Client: This site on an esterase from Mucispirillum mixes methionines, leucines and tyrosines with charged and amide side chains. How does a binder cover the oily parts without burying polar groups unpartnered?

The target sequence is: MKYYYFHGYGSSPKALKADAMREILGESNVTAPDFNVSAEEVSELFDKLIEEIKPAAEEVCIVGSSLGGLYALYISAKTNCNVILLNPALMPMVVVPKVTKDVPVSDVITAQKLSLYAYENYNSSKVSVWVTNDQLINHEALTKAYFYKGLKEYKEFINAEASGHEFTGFKDVFEKYIKSGH

My starting minibinder, 72 residues long, is: GKAPHIARLIPLLVGTFRLLDKDPNNKDAQERLAMILKGLDKNVTPPSVTDDEEDKAEIDKIMRKVKAEEAK

Here is the predicted structure of the unmutated complex.
Amino acid sequence: MKYYYFHGYGSSPKALKADAMREILGESNVTAPDFNVSAEEVSELFDKLIEEIKPAAEEVCIVGSSLGGLYALYISAKTNCNVILLNPALMPMVVVPKVTKDVPVSDVITAQKLSLYAYENYNSSKVSVWVTNDQLINHEALTKAYFYKGLKEYKEFINAEASGHEFTGFKDVFEKYIKSGH
Amino acid sequence: GKAPHIARLIPLLVGTFRLLDKDPNNKDAQERLAMILKGLDKNVTPPSVTDDEEDKAEIDKIMRKVKAEEAK
């Protein structure tokens, strides 16, 4: 299984979750694209990722956090690769204003269009959603409404070790997931 | 729960975006978008202190009415 990490808004490919994945899987076994680029460059990056992933989709898993979760879902809808979505920003026009005011409205609308495409086109057998006690979003309500075709897996991590939008307990959860033969 | 209400808003949002893609100046679609986003925000926001304070204010209003009747 080849792993990708898609970071969220204001984060980077060198985030703590990406580092945790590299520690568990080995540094060469994790690809973490940089989404801190223009909207045109993000579109070009999506085209490149789709071309790379689609031929081997069964052997790819993207872990995506927040906005990176939405991006991962969009790529999975295009390629049928596996995804694990961490507190995903499924409705950017609702979610992004709760996190920041620095994103141009046009970028939020573009992200919302990606969300609506994924809503209609995702493969339920490929999508796992992992959520915490996120202070910003009721993920249970949103996930149940959004994923009308169903999900491969839905897990809540509500203990103090995994709490908050940042999913600070991700490393331990992911390590157990990998050790259990995933 | 909130999931059945939200589940109806998302298809409406898809349709509204299609209308706006064809005509960004469609006033009816712009108004629908604003209403749908407000409904989504209300239903995906975790329960807040504001909701509790609204309940407390109503309870306080009821208790004041009861106290006034008892004073008669």

Consultant: We can examine that step by step, comparing each variant with the incumbent, the best design so far. All structures and binding effects here are computed, and none is measured.

The binder's first helix lies across target M91, M93, L116, Y119 and A145. Its second helix and the following loop meet target V94, K98, L142 and the stretch from L136 to N138.

Client: Take binder mutations D28N, D41E and P46K together. D28 has no lasting target contact, D41 forms a salt bridge with target K98, and loop residue P46 rests on target L136 and I137. What happens to complex formation?

Consultant: It is predicted to be favoured, and this variant becomes the incumbent. E41 keeps the bridge and also lies against V94 and K98, perhaps through its extra methylene. K46 only grazes target N138, and N28 stays off the target. Binder L13 gains target M91, while binder T45 trades its hydrogen bond to K98 for packing. This step cannot separate the mutations' contributions.

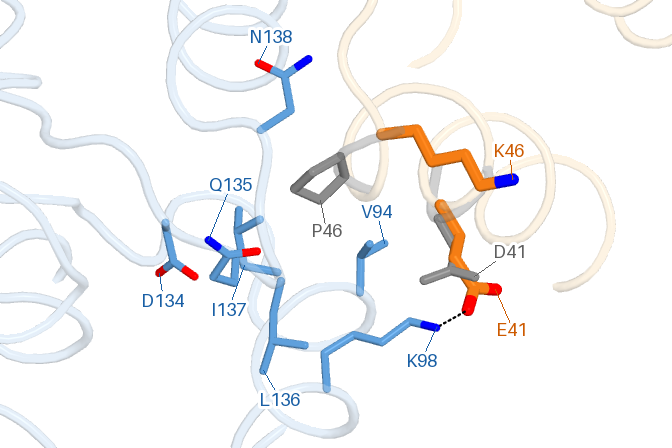
P46K and D41E near target V94, K98 and D134 to N138, with old side chains gray, new ones orange and target residues blue. The close-ups each come from a single predicted structure, whose polar contacts are dashed; only those that persist from model to model count as bonds in the text.

Client: E41D reverses the mutation at the position touching target V94 and K98. Does it retain, exceed or fall short of the incumbent's binding?

Consultant: It is predicted to retain it, so E41 stays. Aspartate still bridges to K98 and touches V94. The earlier gain therefore probably owes more to P46K, D28N or both.

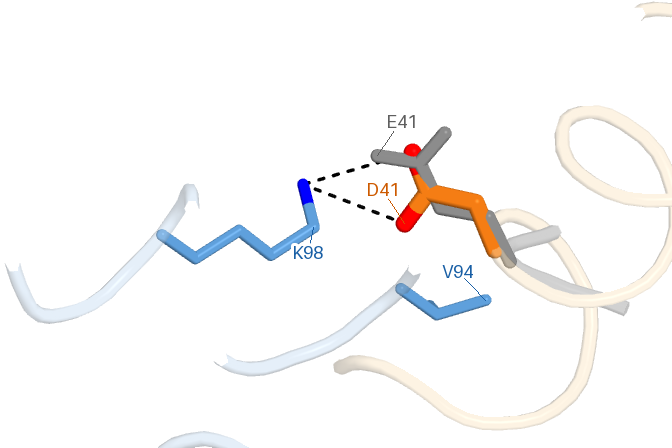
E41D beside target V94 and K98.

Client: How would P4H, A7L and L13F change the interaction? In the first helix, P4 is free of the target, A7 touches target A145 and Y148, and L13 meets M91 and L116.

Consultant: The prediction is that they would weaken it greatly. H4 makes no contact, L7 keeps only A145, and F13 adds target Q112. The binder shifts, and its I10, P11 and E41 lose target M91, Y119 and V94, respectively. Extra bulk may displace a closely fitted helix, though no single mutation can be blamed.

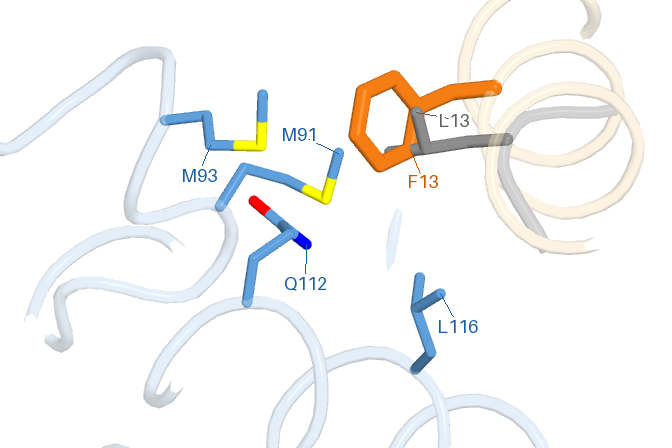
L13F among target M91, M93, Q112 and L116.

Client: Would I regret ordering L13Y, L40M and P47Y? L13 sits on target M91 and L116, L40 in the second helix brushes M91 and V94, and loop residue P47 has no steady partner.

Consultant: Probably; predicted binding gets much worse. The model cannot place this binder reliably, so there are no new contacts to interpret. An aromatic ring at 13 again accompanies a large loss, but again alongside other mutations.

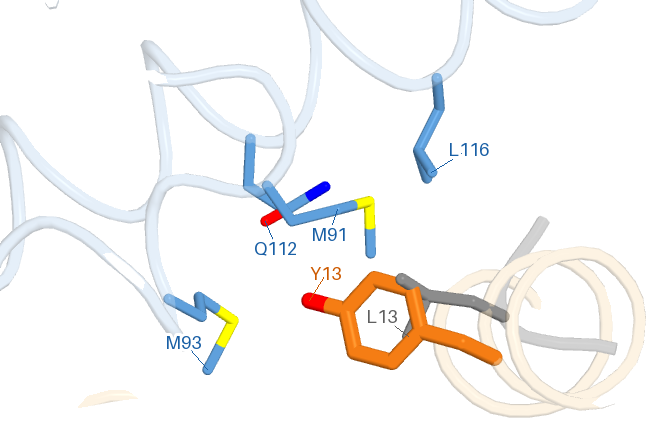
L13Y with target M91, M93, Q112 and L116.

Client: Is a variant with A3S, I10Y and L37F worse at binding? A3 skims target A145, I10 nestles among M91, Y119, A145 and Y146, and L37 in the second helix touches M93.

Consultant: Yes, it is predicted to be far worse. S3 meets A145, F37 adds target V94 and Q112, and Y10 leaves A145, reaches L116 and hydrogen-bonds to Q112 and S115. Meanwhile binder L13 loses M91 and binder F17 loses M93. The new rings may disrupt neighbouring packing at a cost their own contacts cannot repay.

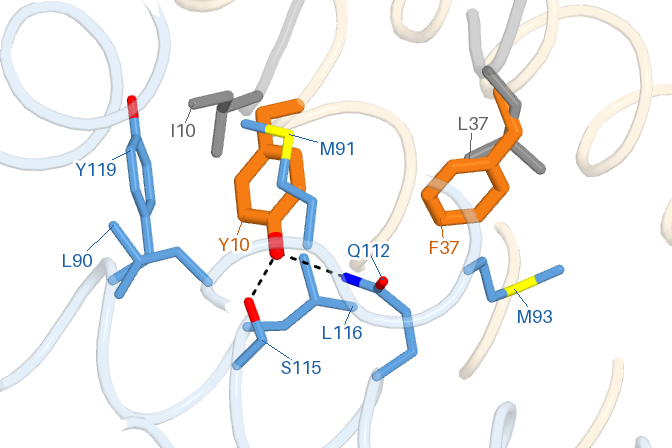
I10Y and L37F near target M91, M93, Q112, S115, L116 and Y119.

Client: E41 touches target V94 and pairs with K98. Is E41Q tolerated without loss of affinity?

Consultant: Yes, with predicted affinity unchanged, and the incumbent stands. Glutamine keeps V94 but cannot form the salt bridge. Binder D55 pairs with K98 instead, which may compensate.

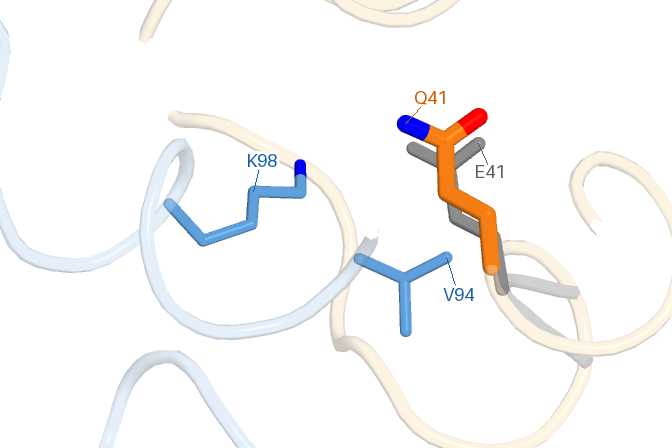
E41Q beside target V94 and K98.

Client: R18, in the first helix, bridges to target E120. What does R18H do to complex formation?

Consultant: It is predicted to leave it unaffected, so R18 stays. The shorter, mostly neutral histidine has no lasting contact. Exposed salt bridges often add little because water serves both charges well, and that may apply here.

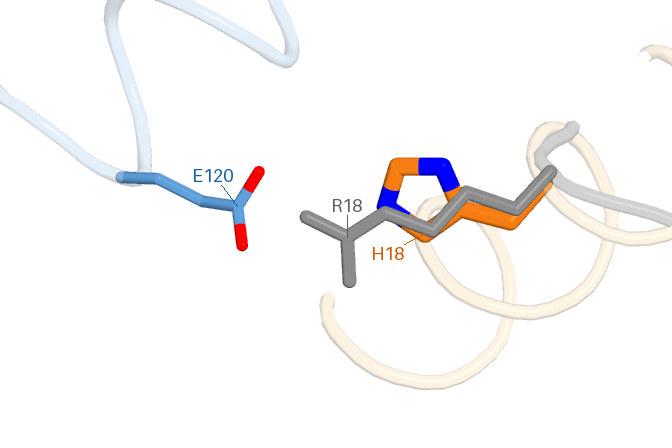
R18H near target E120.

Client: N43, in the second helix, lightly touches target N138 and A141. How does N43H compare with the incumbent?

Consultant: It matches it in predicted binding and is not adopted. Histidine grazes the same residues, while binder L40 gains target M91 and binder I10 loses it. One polar side chain seems much like the other at this margin.

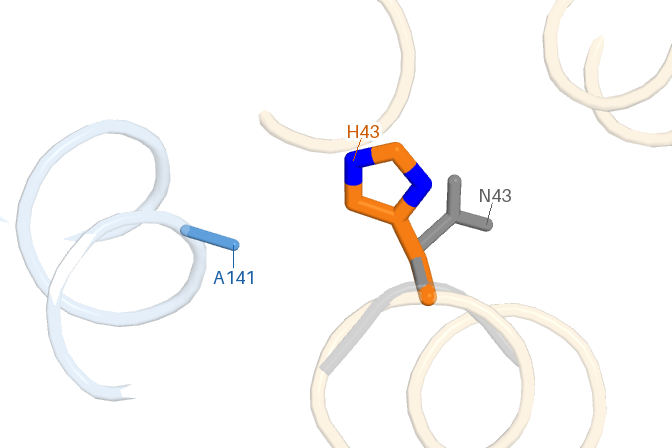
N43H near target A141.

Client: How would V44S, T45S and P47T change the interaction? V44 ends the second helix, resting on target L142 with a backbone hydrogen bond to N138. T45 leans on K98, and P47 is unengaged.

Consultant: They would weaken it sharply in the model. S44 keeps both contacts and adds a hydrogen bond to K98, S45 only brushes K98 and L136, and T47 stays free. Serine may cover L142 less well than valine, but the loop mutations could also contribute.

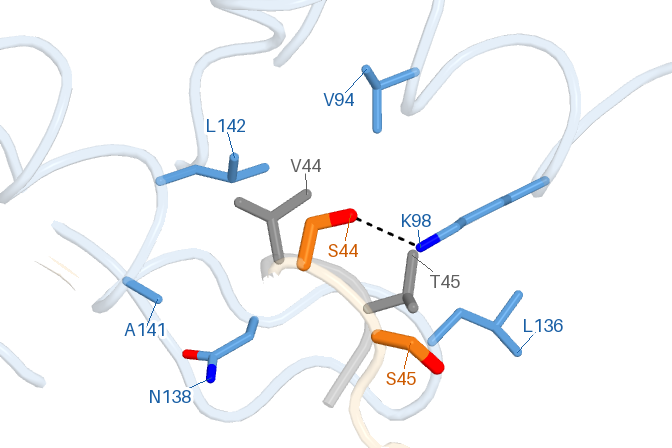
V44S and T45S near target V94, K98, L136, N138 and L142.

Client: E41K puts a positive charge where glutamate touches target V94 and bridges to K98. Would I regret it?

Consultant: Not really; predicted binding is unchanged, and E41 stays. K41 still touches V94, and binder K46 gains a hydrogen bond to K98 involving backbone. With acidic, neutral and basic residues all comparable, charge at 41 appears unimportant.

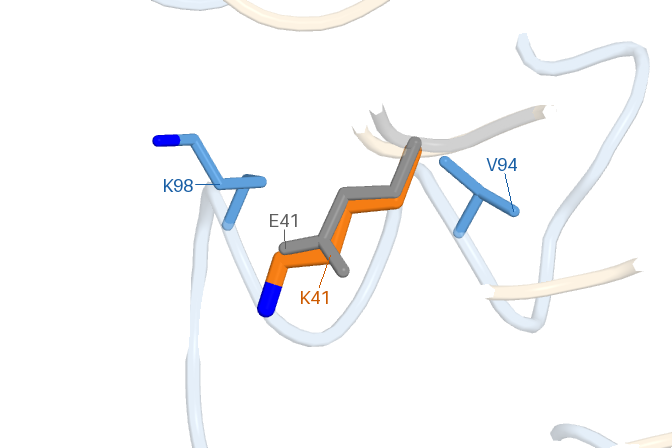
E41K beside target V94 and K98.

Client: Is V44Q alone worse than the incumbent? It replaces the valine that meets target L142 and N138.

Consultant: Yes, far worse by prediction. The binder shifts, and Q44 lies against target P97, losing both L142 and the backbone bond to N138. Contacts with target M91, V94 and Y119 also slip. A longer, polar side chain seems unable to occupy valine's place.

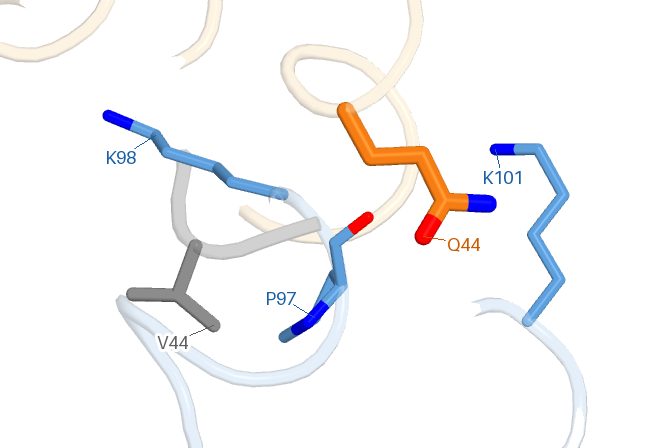
V44Q near target P97, K98 and K101, with the old binder laid onto the new pose.

Client: Is V44E, at that same contact with target L142 and N138, tolerated without loss of affinity?

Consultant: No, much of the predicted affinity is lost. E44 touches target V94 and gives up both original contacts. Burying a carboxylate among nonpolar groups is costly, and together with glutamine, this suggests that 44 needs a compact hydrophobic residue.

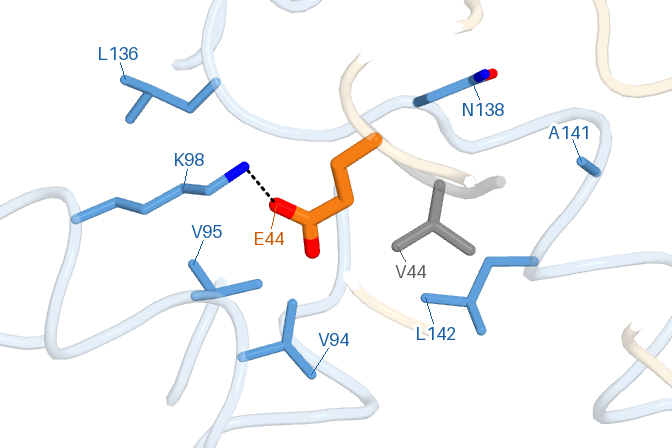
V44E among target V94, K98, L136, N138 and L142.

Client: What do K2L, F17S and L37Y do to complex formation? K2 is off the target, F17 in the first helix spans target M93, Q112, K113 and L116, and L37 touches M93.

Consultant: It is predicted to be disfavoured. L2 makes no contact, Y37 adds target V94 and Q112, and S17 merely skims L116. Binder V14 loses L116, and binder D21 loses its salt bridge with K113. Removing the broad phenyl ring is a plausible cause, though it is not isolated.

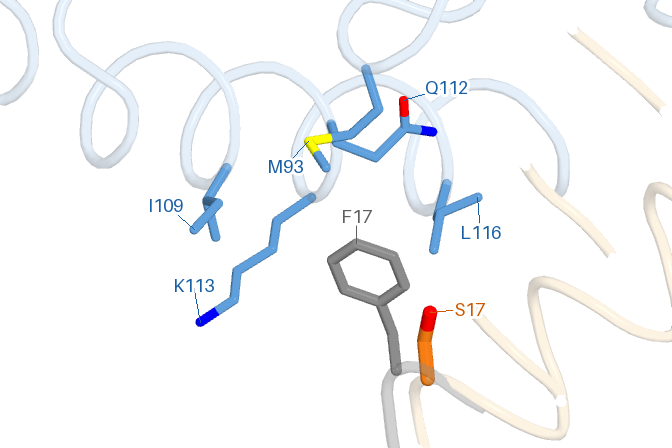
F17S near target M93, I109, Q112, K113 and L116.

Client: Loop residue S48 just brushes target N138. Does S48E retain, exceed or fall short of the incumbent's binding?

Consultant: It is expected to retain it, and S48 stays. Glutamate finds no steady partner, so its charge probably remains in water.

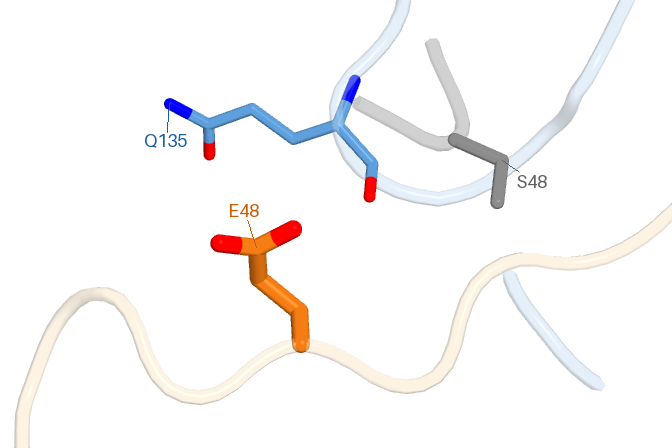
S48E near target Q135, with the old binder laid onto the new pose.

Client: R32, in the second helix, has no lasting target contact. How would R32I change the interaction?

Consultant: It is predicted to strengthen it, making this the new incumbent. Isoleucine does not engage the target either, and binder P11 loses target Y119, so the contacts do not explain the gain. An effect on the binder's own fold is conceivable.

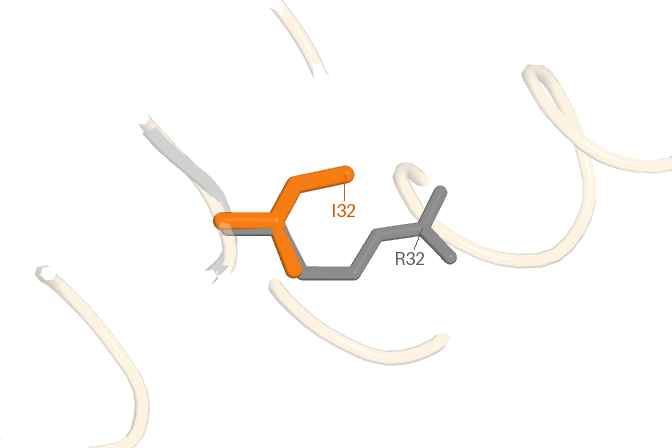
R32I, with no target residue close enough to be drawn.

Client: Would I regret I10V, R18N and V44N? I10 sits among target M91, Y119, A145 and Y146, R18 pairs with E120, and V44 meets L142 and N138.

Consultant: Probably; predicted binding gets far worse. V10 loses A145, and N18 loses the bridge. N44 still touches L142 and hydrogen-bonds with N138, but binder E41 and T45 no longer lie snugly against K98. Since losing the E120 bridge was tolerated earlier, a smaller residue at 10 and a polar one at 44 are the likelier causes.

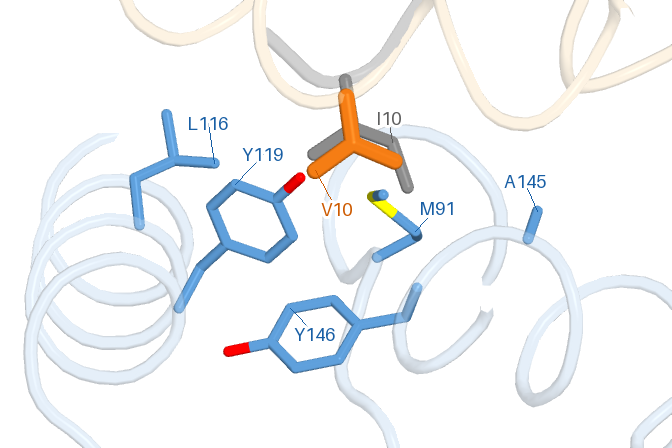
I10V among target M91, L116, Y119, A145 and Y146.

Client: Is a variant with I10R, R18Y and E41G worse? I10 fills that same nonpolar patch, R18 bridges to target E120, and E41 meets V94 and K98.

Consultant: Yes, it is predicted to be much worse, with no dependable placement on the target. A charge in the nonpolar patch is a likely problem, although glycine could also loosen the second helix.

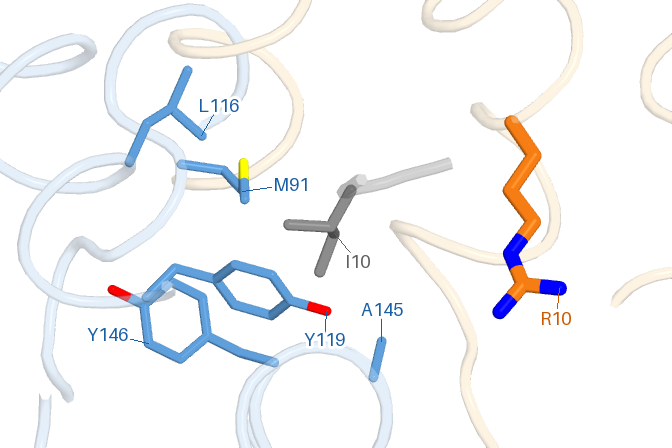
I10R near target M91, L116, Y119, A145 and Y146, with the variant laid onto the earlier design's pose.

Client: N43 grazes target N138 and A141. Is N43L tolerated without loss of affinity?

Consultant: Yes, and predicted affinity even improves, so it becomes the incumbent. L43 has no steady target contact, but binder A3 gains A141 and binder I6 gains L142. Leucine favours helices more than asparagine or histidine does, and may help the binder settle indirectly.

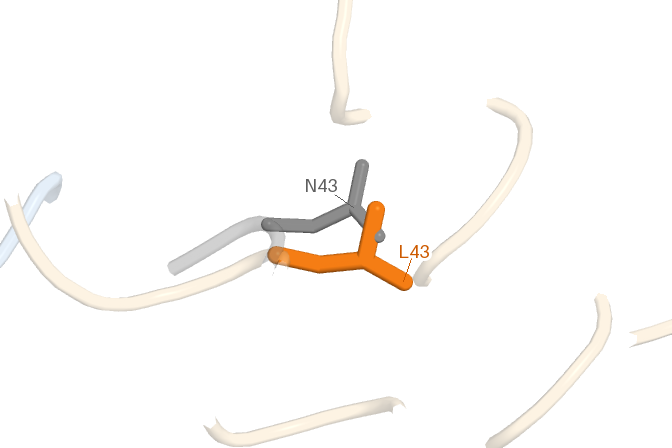
N43L, with no target residue close enough to be drawn.

Client: Which design is best overall?

Consultant: This incumbent, carrying D28N, R32I, D41E, N43L and P46K. Its predicted binding is far better than the starting design's, and its interface is modelled confidently. In this model, K46 hydrogen-bonds with target N133 and the backbones of D134 and L136, and lies along Q135, L136 and N138.

Its sequence is: GKAPHIARLIPLLVGTFRLLDKDPNNKNAQEILAMILKGLEKLVTKPSVTDDEEDKAEIDKIMRKVKAEEAK

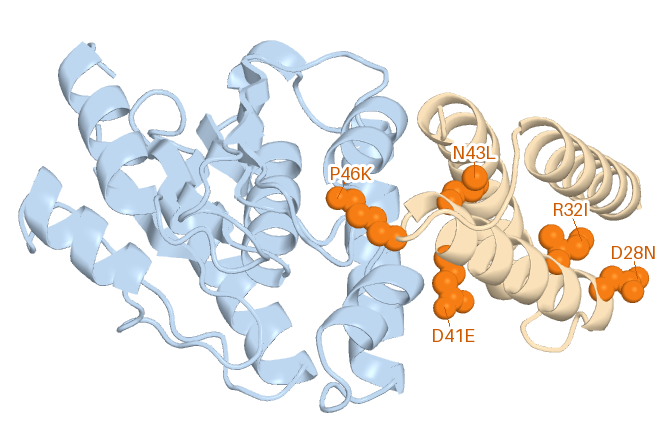
The whole final complex, with the target pale blue, the binder pale orange and side chains that differ from the start as orange spheres.

Client: So what does this target want from a binder?

Consultant: The predictions favor closely fitted nonpolar side chains. Binder I10 sits among target M91, Y119, A145 and Y146, while L13, V14 and F17 cover L116, with F17's ring extending to M93. Binder L37 and L40 cover target M93 and V94. The clearest requirement is a compact hydrophobic residue at 44, against target L142, with its backbone bonded to N138.

The models also favor lysine at 46, as part of a joint change, and hydrophobic residues at 32 and 43, which seem to act indirectly. The salt bridges from 18 and 41 each look dispensable. The predictions argue against polar or charged residues at 44. More tentatively, since these came in combinations, they argue against resizing or charging 10, putting rings at 13 or 37, and shrinking 17.